Student: A lysine on a helix of the target, a glutaredoxin domain-containing protein from Bacillota, hydrogen-bonds to the backbone of a 93-residue minibinder.

The target is: MINKKVVFGSSMCPDCIVMKNELDKRGIKYLYLDINENLANLKKFLIFRENSAFDFAKKNGSIGIPAMVINDGEKIIFSIEEFDKLF

The starting binder is: SEAEEAELARRLRRALRRMKRDLRELAVGDPELERFARHLARYPSPQFLLVVLHADFPEFAEVLREADSMRVLVEGAERFQRTLRRAAERKAQ

Folding the sequences together gives this model.
Amino acid sequence: MINKKVVFGSSMCPDCIVMKNELDKRGIKYLYLDINENLANLKKFLIFRENSAFDFAKKNGSIGIPAMVINDGEKIIFSIEEFDKLF
Amino acid sequence: SEAEEAELARRLRRALRRMKRDLRELAVGDPELERFARHLARYPSPQFLLVVLHADFPEFAEVLREADSMRVLVEGAERFQRTLRRAAERKAQ
Repeated sequence: MINKKVVFGSSMCPDCIVMKNELDKRGIKYLYLDINENLANLKKFLIFRENSAFDFAKKNGSIGIPAMVINDGEKIIFSIEEFDKLF
Repeated sequence: SEAEEAELARRLRRALRRMKRDLRELAVGDPELERFARHLARYPSPQFLLVVLHADFPEFAEVLREADSMRVLVEGAERFQRTLRRAAERKAQ
């Protein structure tokens, strides 16, 4: 059951804009935390980034955004391709 | 204030730019550090650089963990950068 959705992203990130727009288009409620806007958002993201879901990003040197954290990390998804299965 | 926040952002950008330079100099002859320096070069945004530094450089991860404000983060980053600068100068001798 999906109750909480937090999306970490950046206005400088095209894929983040795509995910945000698709969520808005579908009427899905979420909290958007821009990691470039303030230190608290960045530090929150870095805690979740320790999750093994981010291993791909750590290995290839990418940031790992957009990242939708569902239910405080029960599931973390990185693209809108997952949306039809979840919403 | 907005002026104080802008000054802190400018200082952070400068410290991170200098860290990138210092790490490239330290990386000469160190394959693992060369790979890390190449990752850093990919990121124009200060916050993106912080993410990469946090993941791959434990001393900087501590700076981020300890910082409870932008001022403290910037001061810690500047201290860390000076340490890197000194190490790069020693290697060049």

Tutor: Every structure and binding outcome here is a computed prediction, not a measurement. Each design is built from the best so far, the template, and compared with it.

Student: Binder Val28, in a loop, has no lasting target contact. How would valine 28 to glutamate change engagement?

Tutor: It weakens predicted engagement. Glutamate makes no lasting contact either, so the contacts don't explain the loss.

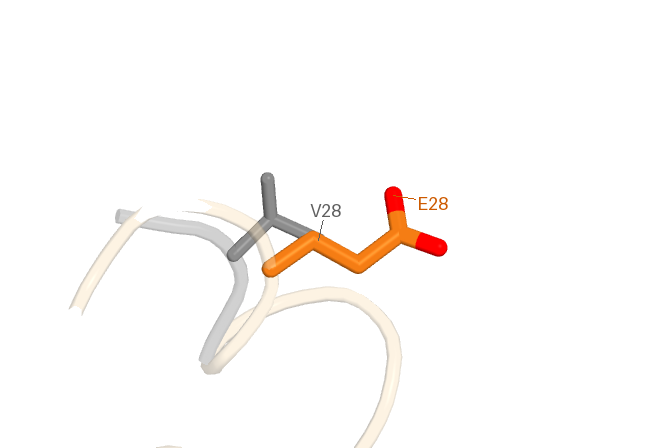
Valine 28 to glutamate, with the old side chain (gray) overlaid on the new (orange) and no target residue (blue elsewhere) near enough to draw. Here and below, any dashes link polar atoms that lie close in one sampled model; only those that persist from model to model count as bonds in the text.

Student: Binder Leu64, in helix 4, hydrogen-bonds through its backbone to target Lys43. Does leucine 64 to lysine sacrifice binding strength?

Tutor: Yes, predicted strength falls sharply, and no reliable pose emerges. A positive charge probably suits the nearby target leucines poorly.

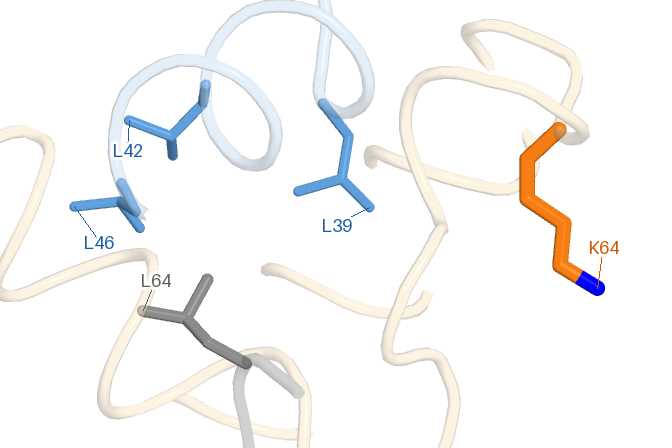
Leucine 64 to lysine, overlaid on the template's pose, with target Leu39, Leu42 and Leu46.

Student: Binder Asp68, in a loop, keeps no regular target contact. Following aspartate 68 to tyrosine, how does the design compare?

Tutor: It is predicted to bind worse, and its placement is uncertain. No lost contact at this position accounts for that.

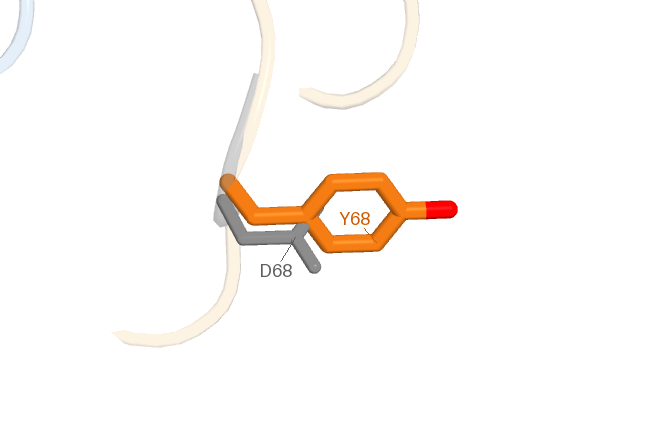
Aspartate 68 to tyrosine, with no target residue near enough to draw.

Student: Binder Val51, in helix 3, nestles among target Phe45, Leu46, Arg49 and Ile63. Is valine 51 to glutamine predicted to be an improvement?

Tutor: No, a large step backward, with no dependable pose. This mostly hydrophobic patch likely offers a polar amide little in exchange for losing its water.

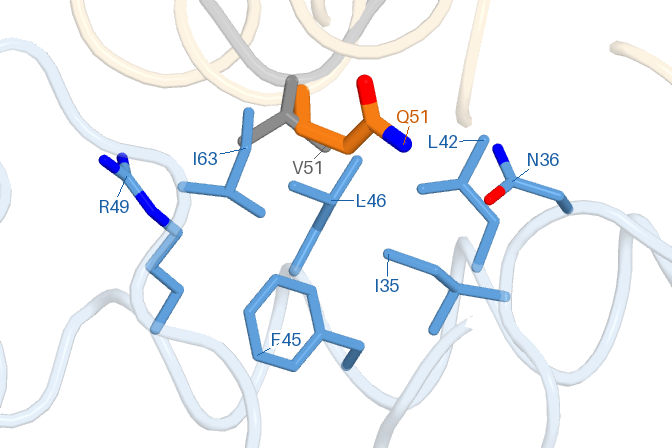
Valine 51 to glutamine, with target Phe45, Leu46, Arg49 and Ile63.

Student: Back at binder Leu64, with its backbone bond to target Lys43, does leucine 64 to glutamine weaken binding?

Tutor: Yes, greatly, in the prediction, and the pose is unresolved. Glutamine is neutral, so polarity, beyond charge alone, seems unwelcome here.

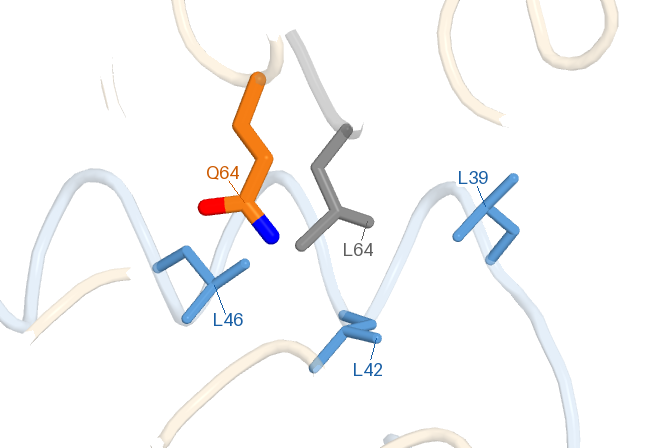
Leucine 64 to glutamine, with target Leu39, Leu42 and Leu46.

Student: Binder Phe48, in helix 3, rests against target Ser10, Ile35, Ile63 and Ile65, while binder Leu73, in helix 5, grazes target Leu39. Do phenylalanine 48 to methionine and leucine 73 to tyrosine together impair binding?

Tutor: Yes, modelled binding is severely impaired, with no convincing placement. Losing the ring at 48 or adding bulk at 73 could be responsible; this design cannot separate them.

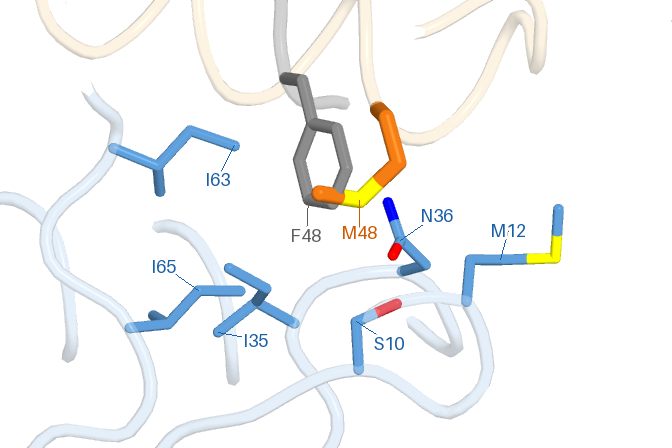
Phenylalanine 48 to methionine, with target Ser10, Ile35, Ile63 and Ile65.

Student: Binder Arg42, in helix 2, has no persistent target contact. How would arginine 42 to serine change engagement?

Tutor: Predicted engagement is about the same, so the template stays. Serine also finds no partner, and binder His39 loses contact with target Gly61, apparently at little cost.

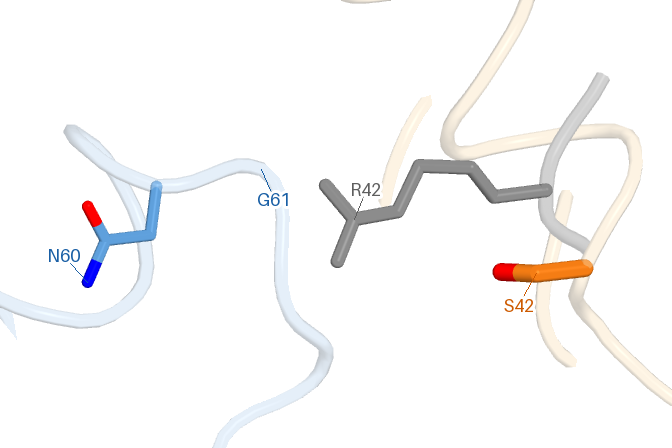
Arginine 42 to serine, with target Asn60 and Gly61.

Student: Binder Tyr43, in a loop, hydrogen-bonds to the backbone of target Gly61 and leans on target Ile63. Does tyrosine 43 to arginine sacrifice strength?

Tutor: Yes, computed strength drops, and the pose becomes uncertain. Arginine can donate hydrogen bonds, but probably cannot replace an aromatic ring against isoleucine.

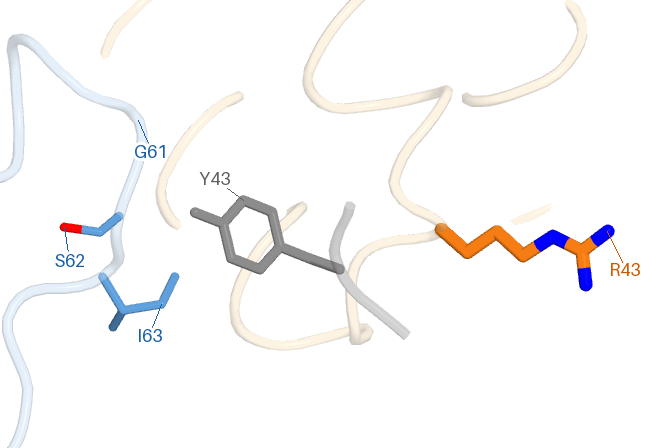
Tyrosine 43 to arginine, overlaid on the template's pose, with target Gly61, Ser62 and Ile63.

Student: Binder Ala67, in a loop, bonds through its backbone to target Lys43. Following alanine 67 to arginine, how does the design compare?

Tutor: It is expected to bind far worse, with no settled pose. A long, positive side chain may crowd the loop or repel that lysine.

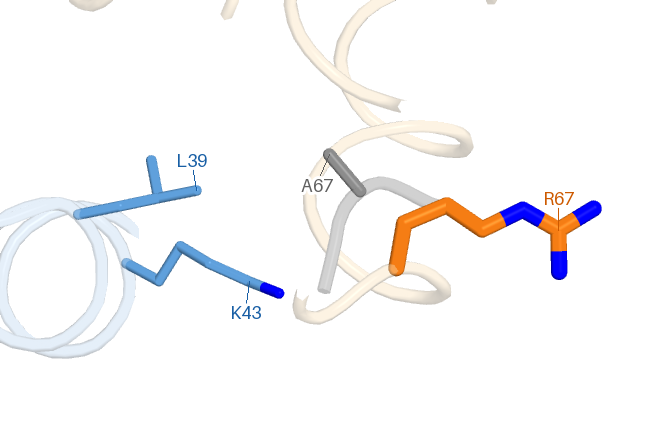
Alanine 67 to arginine, with target Leu39 and Lys43.

Student: Binder Gln47, in helix 3, touches target Asn36, and binder Leu64 has its backbone bond to target Lys43. Is glutamine 47 to arginine with leucine 64 to methionine a predicted improvement?

Tutor: No, a step backward, without a trustworthy pose. Methionine keeps position 64 hydrophobic, so arginine's size or charge is a plausible cause, but neither mutation is isolated.

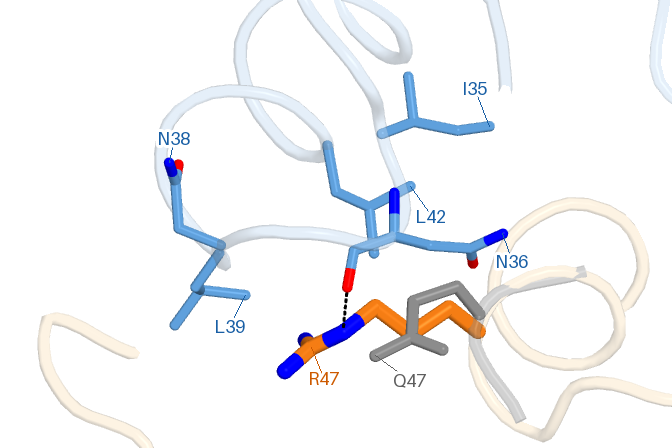
Glutamine 47 to arginine, with target Asn36, Leu39 and Leu42.

Student: Binder Leu50, in helix 3, lies against target Leu42. Does leucine 50 to methionine weaken binding?

Tutor: No, it strengthens predicted binding, and this design becomes the template. Methionine only brushes target Leu42, so the contacts leave the gain unexplained.

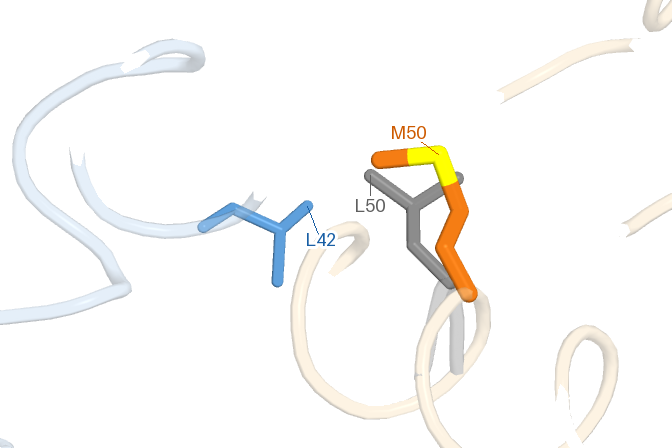
Leucine 50 to methionine, with target Leu42.

Student: Binder Tyr43 meets target Gly61 and Ile63, and binder Val51 sits in the patch around target Phe45. Do tyrosine 43 to arginine and valine 51 to glutamate impair binding?

Tutor: Yes, predicted binding is badly impaired, and the binder cannot be reliably placed. The arginine is already unfavorable alone, and burying a carboxylate probably adds to the cost.

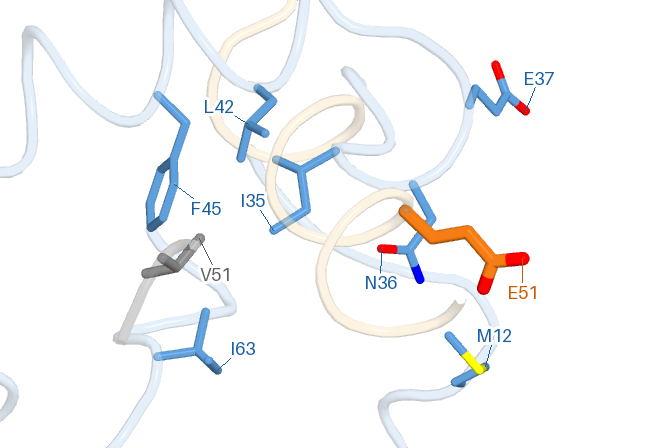
Valine 51 to glutamate, overlaid on the template's pose, with target Leu42, Phe45 and Ile63.

Student: Binder Ala67 still offers its backbone to target Lys43. How would alanine 67 to leucine change engagement?

Tutor: It greatly weakens modelled engagement, leaving no clear pose. Since neutral leucine and charged arginine both fare badly, size is the likelier shared problem.

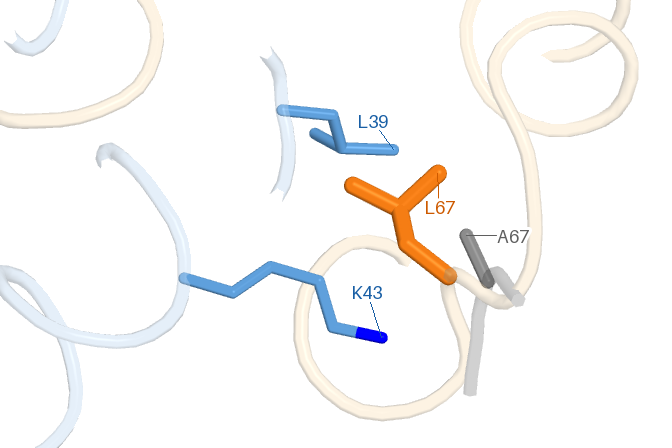
Alanine 67 to leucine, with target Leu39 and Lys43.

Student: Binder Phe48 now contacts target Ser10, Met12, Ile35, Asn36, Ile63 and Ile65. Does phenylalanine 48 to methionine alone sacrifice strength?

Tutor: Yes, predicted strength is lost. Methionine retains only target Ile63, suggesting that a slender chain cannot fill the space the broad ring spans.

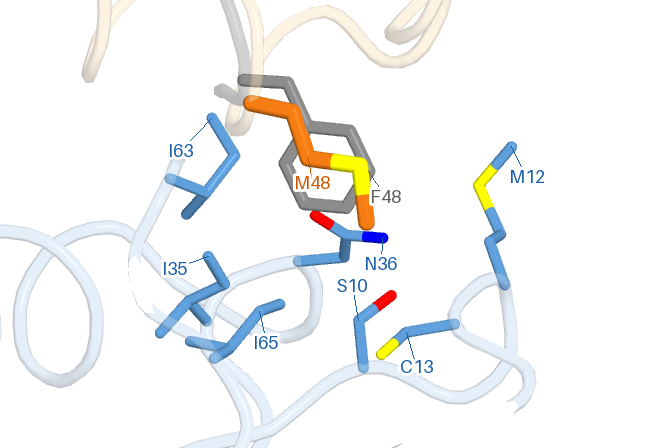
Phenylalanine 48 to methionine, with target Ser10, Met12, Ile35, Asn36, Ile63 and Ile65.

Student: Binder Gln47 now touches target Asn36 and Leu42. Following glutamine 47 to alanine, how does the design compare?

Tutor: It is predicted to bind far better and becomes the template. Alanine keeps the contact with target Asn36, while binder Met50 settles against target Leu42. A small, helix-favoring residue may let helix 3 sit more snugly.

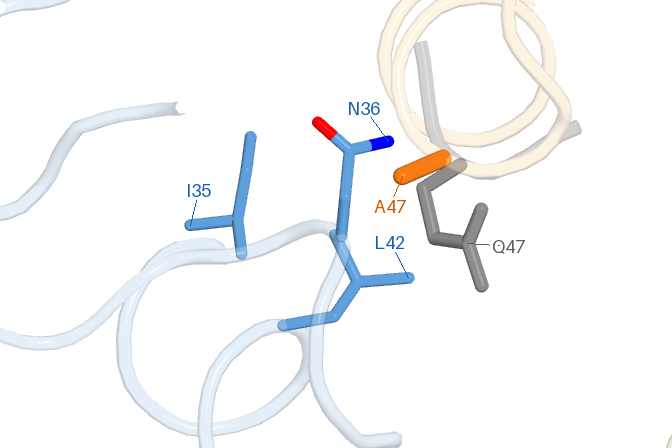
Glutamine 47 to alanine, with target Ile35, Asn36 and Leu42.

Student: Binder Arg65, in helix 4, bonds through its backbone to target Lys43. Is arginine 65 to tyrosine predicted to improve on the template?

Tutor: No, it is a large step backward. The backbone bond survives, so the contacts don't reveal why.

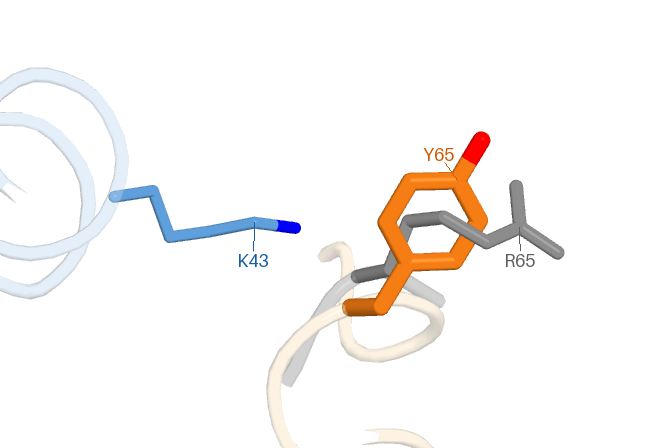
Arginine 65 to tyrosine, with target Lys43.

Student: Binder Ser45, in a loop, touches target Met12 and hydrogen-bonds to target Asn36, which binder Ala47 also meets. Do serine 45 to threonine and alanine 47 to glutamine weaken binding?

Tutor: Yes, they are predicted to. Both new residues keep the packing, but the hydrogen bond disappears. Binder Phe48, Met50 and Leu73 also lose target Met12, Leu42 and Leu39, respectively. Restoring glutamine plausibly undoes the snug fit, though threonine may contribute.

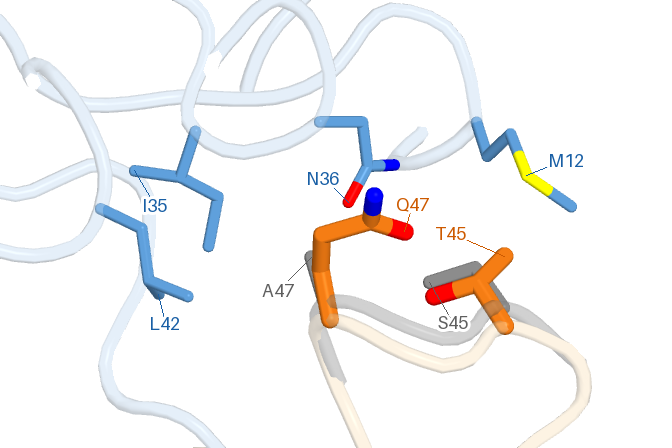
Alanine 47 to glutamine and serine 45 to threonine, with target Met12, Ile35, Asn36 and Leu42.

Student: Binder Val52, in helix 3, just skims target Ile63, and binder Leu64 keeps its backbone bond to target Lys43. Do valine 52 to leucine and leucine 64 to methionine impair binding?

Tutor: No, they improve predicted binding, and both join the template. Binder Leu52 presses against target Ile63, while binder Met64 keeps the backbone bond and reaches target Leu42 and Leu46. Longer hydrophobic side chains probably fill gaps, though neither can take sole credit.

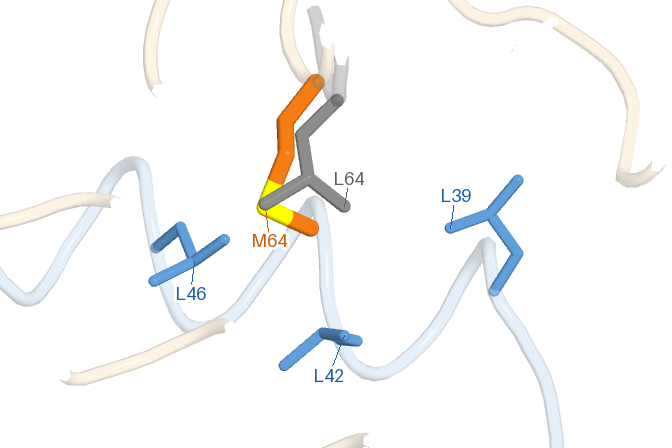
Leucine 64 to methionine, with target Leu39, Leu42 and Leu46.

Student: Which design is best overall?

Tutor: This one, carrying glutamine 47 to alanine, leucine 50 to methionine, valine 52 to leucine and leucine 64 to methionine. It is predicted to bind far better than the start, with a confidently modelled interface.

Its sequence is: SEAEEAELARRLRRALRRMKRDLRELAVGDPELERFARHLARYPSPAFLMVLLHADFPEFAEVMREADSMRVLVEGAERFQRTLRRAAERKAQ

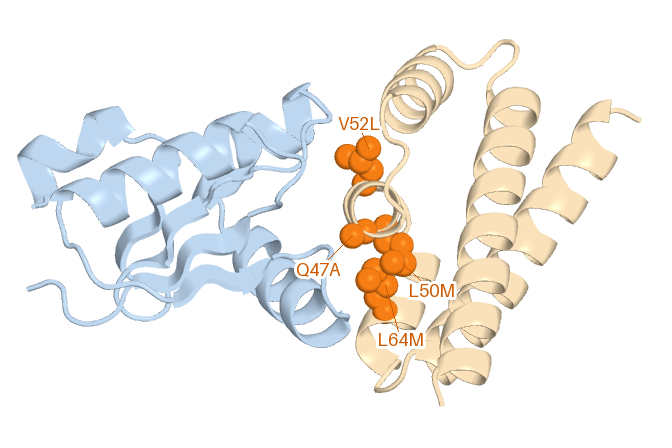
The final complex, with the target pale blue, the binder pale orange and the mutated side chains as orange spheres.

Student: What does this target want from a binder?

Tutor: The predictions favor a hydrophobic face on binder helix 3: an aromatic ring at 48 spanning target Met12, Ile35, Ile63 and Ile65, and a nonpolar valine at 51 against target Phe45 and Leu46. Alongside, they favor small alanine at 47, methionine at 50 and, as a pair, leucine at 52 and methionine at 64. Around that core, they favor keeping binder Tyr43 against target Ile63, probably binder Ser45 bonded to target Asn36, and the binder's backbone at 64, 65 and 67 available to target Lys43.

On the binder, the predictions argue against polar or charged residues at 51 and 64, long side chains at 47 and 67, losing the rings at 43 and 48, and tyrosine at 65. Even positions without lasting target contacts, such as 28 and 68, are not necessarily free to change.